Student: The target is a DUF1795 domain-containing protein from an Anaerolineaceae bacterium: MDMEYQLTTRWKIDLPDGFQHRKEGAHGVFWTSGLTMITTVFNYESDKERQVLLENLRDKALTEGYKTIEDADEDEFLQRFGYLQTDEIQLGHTRLVLHAFTLAPQSCLQTSFYADRPEDFDAGLRAWKSAAYLPVD

The starting binder is a nanobody, numbered sequentially: QVQLQESGGGLVQAGGSLRLSCAASGTIVSKNVMGWYRQAPGKERELVAGIFDFGFGMYADSVKSRFTISRDNAKNTVYLQMNSLKPEDTAVYYCAASPDTPMYDLYWGQGTQVTVSS

Folding the sequences together gives this model.
């Protein structure tokens, strides 16, 4: 059973039962065995700036050679872009990272996932795709 | 490893402007997100603005139209231009840098005081 979390007034996300969480300043920190998710919300002025951010993320991933995941809702109100990194950590162990972005016209939710193994991302991918934004009238 | 050094804080009257600078050393400036946090007495440290390595700026709602973040990767320096300052902007401002995105596991500067008087 998934639990809904209200991250800000406008952003919410679903996670499987069993995640622990805390707030660290402006960030939500959520974790379970083998997977940590860190949330950051930030804002920009317009849909034009959303498209600039999306193009910059695409260009970064292409230049660095990262694998990517990209989609959008049917009406393109939410657009999603993510890229995978592999980071070396202490003692030569490799950390698997997905930096995942959900972009509304004037706000972005970044969910960065840190996983022990590639299969540990399954819950993270579901969480990312569940992100929802309540527009301002 | 990253070293961050802030400058530019001070006392200013409401409606005035200040420009904060943060000089960074190490490998973090070219690949990482940097930004500014602030902490007023008795309050939690809050994000003010961040900037991606490719120069895209991000802002908290409270400062969105008044503050501008920028970076000069050749100088390894990040700037925060603060206009139309209000007494509510009074805080210690900290430069922060992350070895990856998001702004988590941050390296912190020492902080610089900004005081906005009525």

Tutor: All structures and binding effects here are computed estimates that await experimental confirmation.

Student: With that nanobody as the template, what does Asp100→Gly/Thr101→Arg do?

Tutor: Predicted binding is weaker, so the template stays. The CDR3 loop gives up hydrogen bonds from Asp100 to target Tyr114 and from Thr101 to target Tyr83. Glycine removes a negative charge near target Asp87, but arginine puts a positive one near target Arg95, probably trading one repulsion for another.

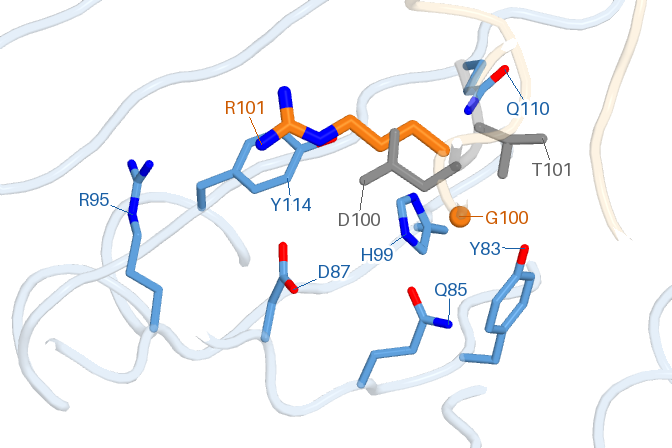
Asp100→Gly/Thr101→Arg near target Tyr83, Arg95 and Tyr114, with old side chains gray, new ones orange and target residues blue. Each close-up shows one of several predicted models, with close polar atoms joined by dashes; the discussion ignores those that don't recur across predictions.

Student: What about Asp53→Lys/Met103→Tyr?

Tutor: A large predicted loss, with no reliable docking arrangement. In CDR2, Asp53 forms a salt bridge with target Lys60, which lysine would likely repel. Met103, in CDR3, bonds to target His27 through its backbone, so tyrosine's effect is less clear.

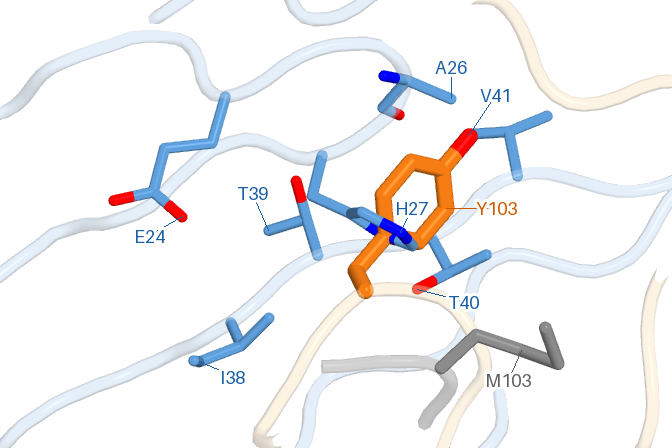
Met103→Tyr overlaid on the template's pose, near target His27 and Ile38.

Student: And Gly57→Pro/Thr101→Val/Pro102→Leu?

Tutor: This step is predicted to stabilize the complex and becomes the template. Val101 exchanges the hydrogen bond to target Tyr83 for packing against target His99. Leu102 reaches target Ile38, whereas proline lay against target His99 and Ser112. Nonpolar side chains may suit these strands, though the credit cannot be divided. Position 57, in CDR2, makes no lasting contact either way.

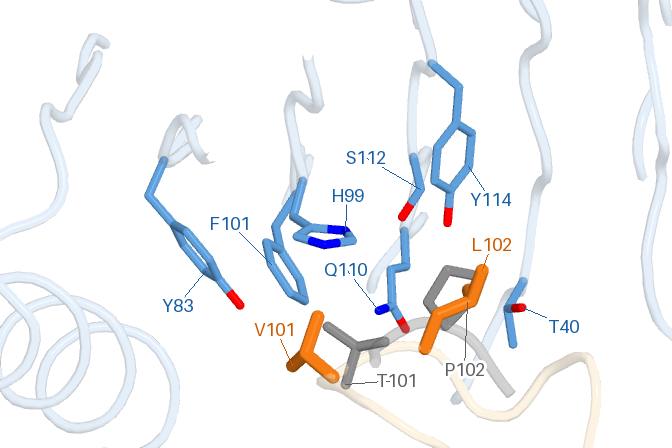
Thr101→Val/Pro102→Leu beside target Tyr83, His99 and Ser112.

Student: How does Phe54→His/Met103→Thr fare?

Tutor: It is computed to be highly unfavorable, leaving the binder's placement uncertain. Phe54, in CDR2, rests against Leu53, Asn56, Leu57 and Lys60 on a target helix. A smaller, more polar histidine may cover those leucines poorly, though Thr103 could contribute.

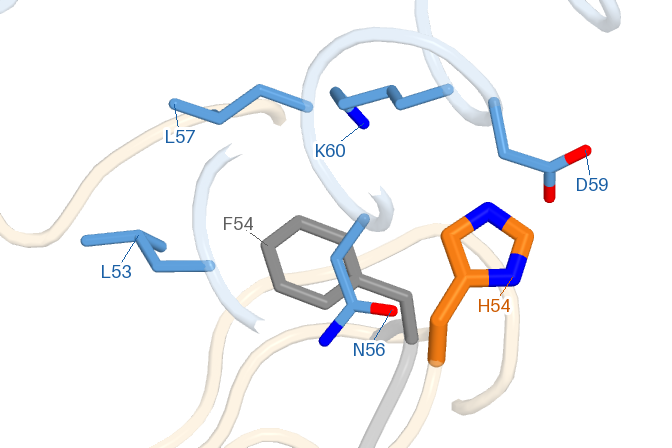
Phe54→His near target Leu53, Asn56, Leu57 and Lys60.

Student: Next is Asp53→Ser/Phe56→Tyr/Tyr104→Gly.

Tutor: That is predicted to be very damaging, and no dependable complex emerges. Serine cannot form the salt bridge. Tyrosine adds a hydroxyl where CDR2's Phe56 nestles among target Tyr44, Glu49, Val52 and Leu53. Glycine removes CDR3's Tyr104 side chain, which hydrogen-bonds to target Glu24 and covers target His27, Val29 and Ile38. Any of these could matter.

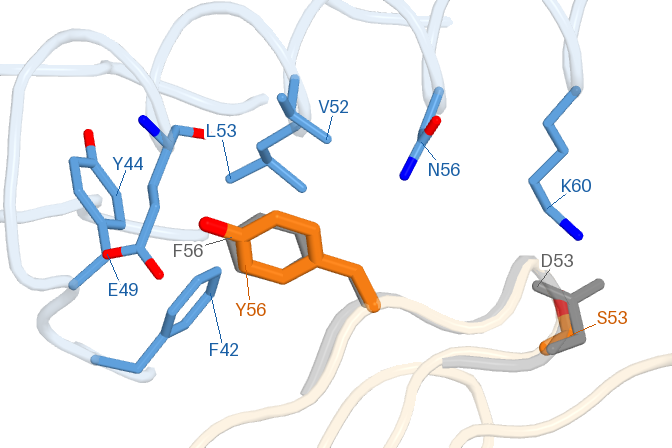
Asp53→Ser/Phe56→Tyr overlaid on the template's pose, near target Tyr44, Leu53 and Lys60.

Student: What happens with Phe52→Tyr/Phe56→Gly/Met103→Leu?

Tutor: Predicted binding is far weaker, with no trustworthy fit. Glycine would vacate the space Phe56 fills, and tyrosine makes CDR2's Phe52 more polar where it meets target Phe42. Both plausibly undermine hydrophobic packing.

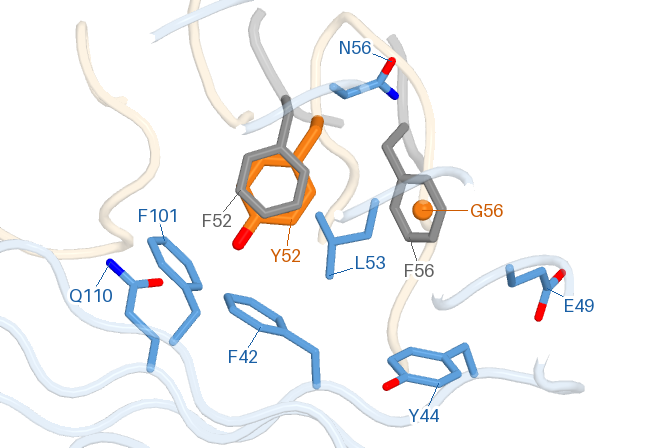
Phe52→Tyr/Phe56→Gly near target Phe42, Tyr44 and Leu53.

Student: And Val33→Thr/Met103→Leu?

Tutor: A predicted gain, and both swaps enter the template. The contacts don't explain it: position 33, in CDR1, never steadily touches the target, Leu103 keeps the backbone bond to target His27, and the binder even loses Lys31's salt bridge to target Glu64 and a hydrogen bond from Asp100 to target Gln85. It does suggest that the previous step's loss came from CDR2.

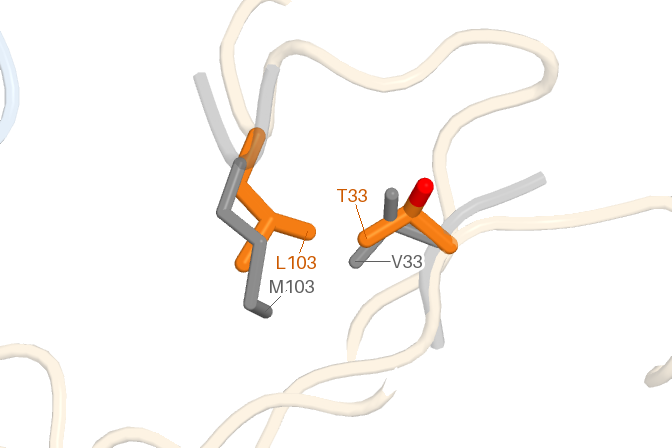
Val33→Thr/Met103→Leu, with no target residue close enough to draw.

Student: What does Phe54→Trp/Phe56→Gly do?

Tutor: It is predicted to destabilize the complex severely, leaving its geometry unresolved. Both phenylalanines lean on the target helix bearing Leu53. A bigger ring at 54 apparently cannot replace the one removed at 56, and may itself fit badly.

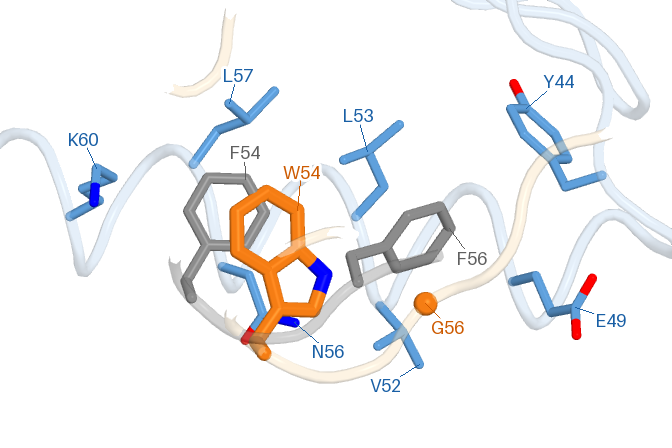
Phe54→Trp/Phe56→Gly beside target Val52, Leu53 and Leu57.

Student: How about Asp53→Thr/Phe56→Tyr?

Tutor: The predicted loss is large, without a convincing bound position. Threonine has no charge to pair with target Lys60, and tyrosine's hydroxyl may be unwelcome near target Val52 and Leu53. Tyr104 is intact this time, so the CDR2 swaps suffice.

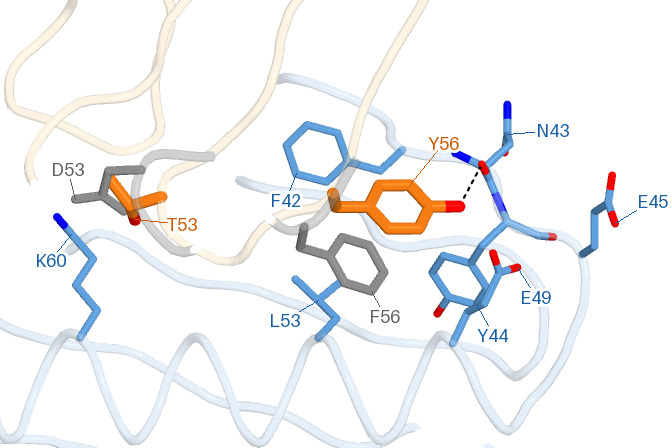
Asp53→Thr/Phe56→Tyr near target Tyr44, Leu53 and Lys60.

Student: And Phe54→Ser/Phe56→Asp/Tyr104→Ile?

Tutor: Predicted binding is much weaker, and the docking is unreliable. Small polar residues replace the rings against the target helix, and Asp56 could repel target Glu49. Isoleucine also lacks the hydroxyl Tyr104 can offer target Glu24.

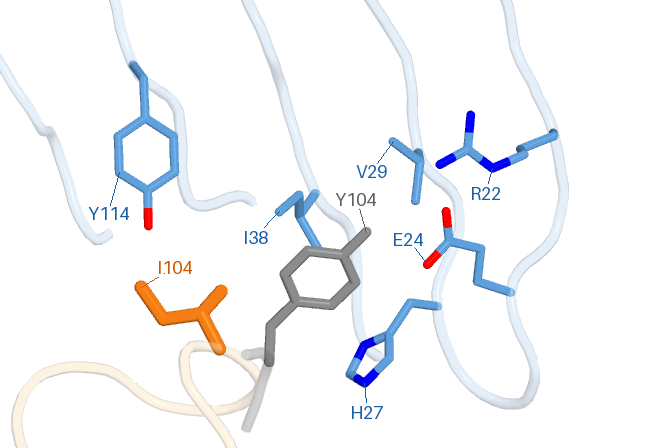
Tyr104→Ile overlaid on the template's pose, near target Glu24, Val29 and Ile38.

Student: What comes of Asp53→Leu/Tyr104→Arg?

Tutor: The pair is computed to be strongly unfavorable, yielding no clear binding mode. Arginine could in principle pair with target Glu24, but may cover target Val29 and Ile38 less well than a ring. Leucine meanwhile forfeits the salt bridge to target Lys60.

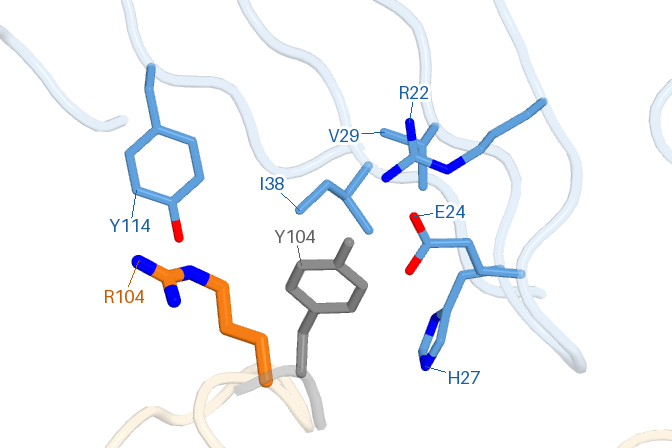
Tyr104→Arg overlaid on the template's pose, near target Glu24, His27 and Ile38.

Student: Next comes Asp100→Leu/Val101→Ser/Tyr104→His.

Tutor: This step is predicted to be badly damaging, with the binder's orientation in doubt. In the template, Asp100 hydrogen-bonds to target His99, and Val101 packs against target Lys60, Tyr83 and His99. Leucine cannot make that bond, serine offers less nonpolar surface, and histidine may fall short of target Glu24. So CDR3 swaps alone can upset the predicted interface.

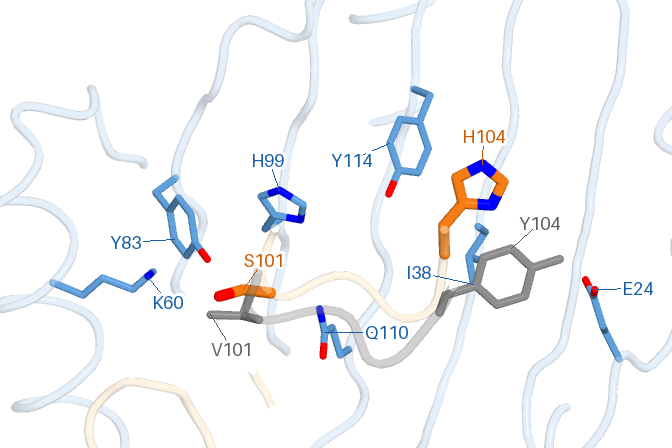
Val101→Ser/Tyr104→His near target Glu24, Tyr83 and His99.

Student: What about Phe52→Val/Asp53→Phe/Phe56→Val?

Tutor: A steep predicted loss, with no credible complex. The valines are nonpolar but probably too short to reach target Phe42, Tyr44 and Leu53 as the rings do. Phenylalanine at 53 also removes the charge facing target Lys60.

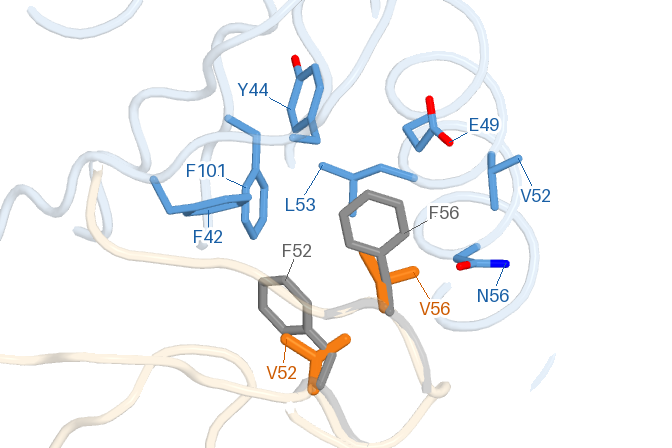
Phe52→Val/Phe56→Val overlaid on the template's pose, near target Phe42, Tyr44 and Leu53.

Student: And Met58→Phe/Asp100→Gly/Leu106→Ala?

Tutor: These swaps are predicted to be advantageous and join the template. Phe58, in CDR2, keeps methionine's contact with target Phe42, perhaps improving it ring against ring, and framework Tyr37 gains a hydrogen bond to target His27. Gly100 drops the bond to target His99, while position 106, in CDR3, has no regular contact before or after. No swap is isolated, but glycine's acceptance here casts suspicion on Arg101 in the first step.

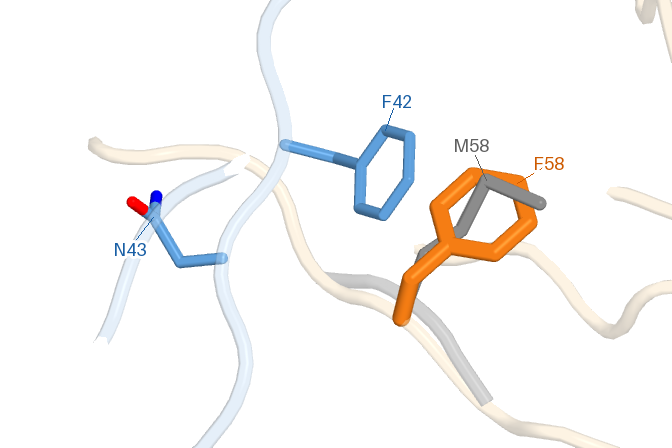
Met58→Phe beside target Phe42 and Asn43.

Student: How does Val101→Leu/Tyr104→Trp do?

Tutor: Predicted binding is weaker, and the template is unchanged. Trp104 keeps tyrosine's partners, including the hydrogen bond to target Glu24, but Leu101 loses valine's contact with target His99. Leu102 also parts from target Tyr114, Leu103 from target His27, and Phe52 from target Phe101. The added bulk may shift the loop.

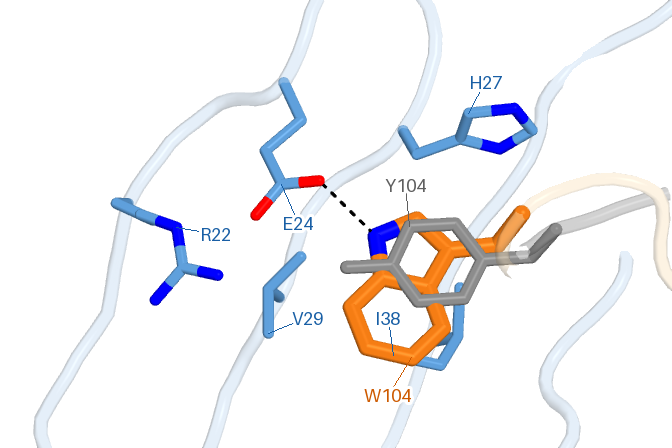
Tyr104→Trp near target Glu24, His27, Val29 and Ile38.

Student: What does Phe52→Tyr/Asp53→Pro/Phe56→Tyr give?

Tutor: It is predicted to destabilize the complex greatly, with no well-defined arrangement. Proline removes a charge near target Glu64, but also the salt bridge to target Lys60, and may distort CDR2. The tyrosines bring hydroxyls toward the hydrophobic patch around target Phe42, Leu53 and Phe101.

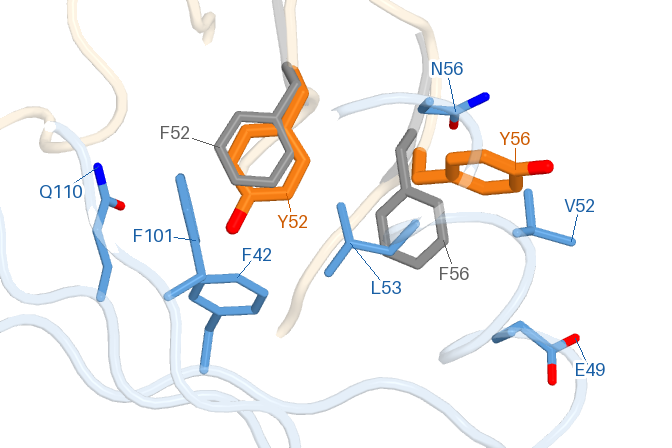
Phe52→Tyr/Phe56→Tyr overlaid on the template's pose, near target Phe42, Leu53 and Phe101.

Student: And Val101→Thr/Leu102→Asn/Leu103→Met?

Tutor: That is computed to be unfavorable. Thr101 hydrogen-bonds to target Tyr83 and Gln110, but loses packing against target Tyr83, His99 and Phe101. Asn102 bonds to target Ser112, giving up leucine's contacts with target Ile38 and Tyr114. Met103 only grazes target His27. The new hydrogen bonds seemingly do not repay the lost packing.

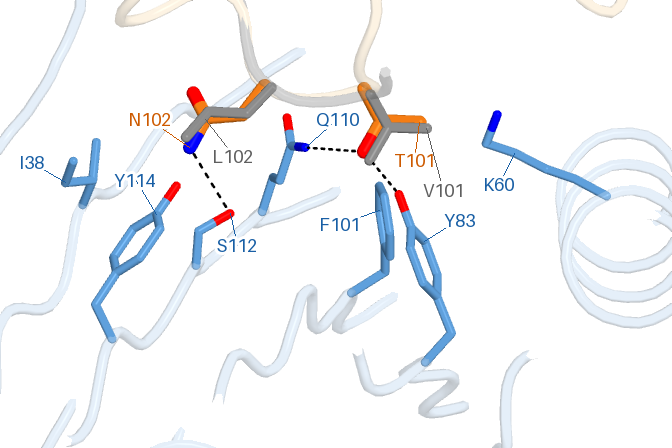
Val101→Thr/Leu102→Asn near target Tyr83, Gln110 and Ser112.

Student: Which design comes out best overall?

Tutor: The template carrying Val33→Thr/Gly57→Pro/Met58→Phe/Asp100→Gly/Thr101→Val/Pro102→Leu/Met103→Leu/Leu106→Ala. Its predicted binding is far stronger than the starting nanobody's, and its interface is modelled with confidence.

Its sequence is: QVQLQESGGGLVQAGGSLRLSCAASGTIVSKNTMGWYRQAPGKERELVAGIFDFGFPFYADSVKSRFTISRDNAKNTVYLQMNSLKPEDTAVYYCAASPGVLLYDAYWGQGTQVTVSS

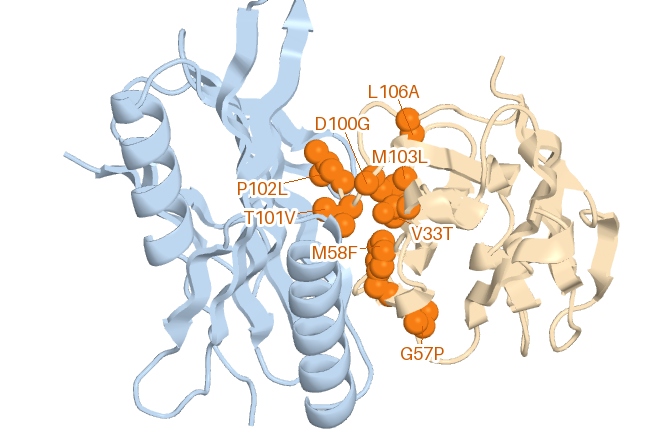
The final complex, with the target pale blue, the binder pale orange and side chains differing from the start as orange spheres.

Student: What does this target want from a binder?

Tutor: In CDR2, the predictions favor phenylalanines at 52, 54, 56 and 58, covering target Phe42, Tyr44 and the Leu53 helix, with aspartate at 53 facing target Lys60. Every step altering 52, 53, 54 or 56 brings a large predicted loss, though always with several swaps together.

In CDR3, they favor compact, nonpolar valine at 101 against target Tyr83 and Phe101, leucine at 102 against target Ile38 and Tyr114, a backbone at 103 that reaches target His27, and tyrosine at 104 to pack while hydrogen-bonding to target Glu24. Position 100 can do without a side chain.

They argue against shrinking the CDR2 rings or making them polar, placing positive charge near target Lys60 or Arg95, enlarging 101 and 104 together, and trading CDR3's nonpolar packing for hydrogen bonds.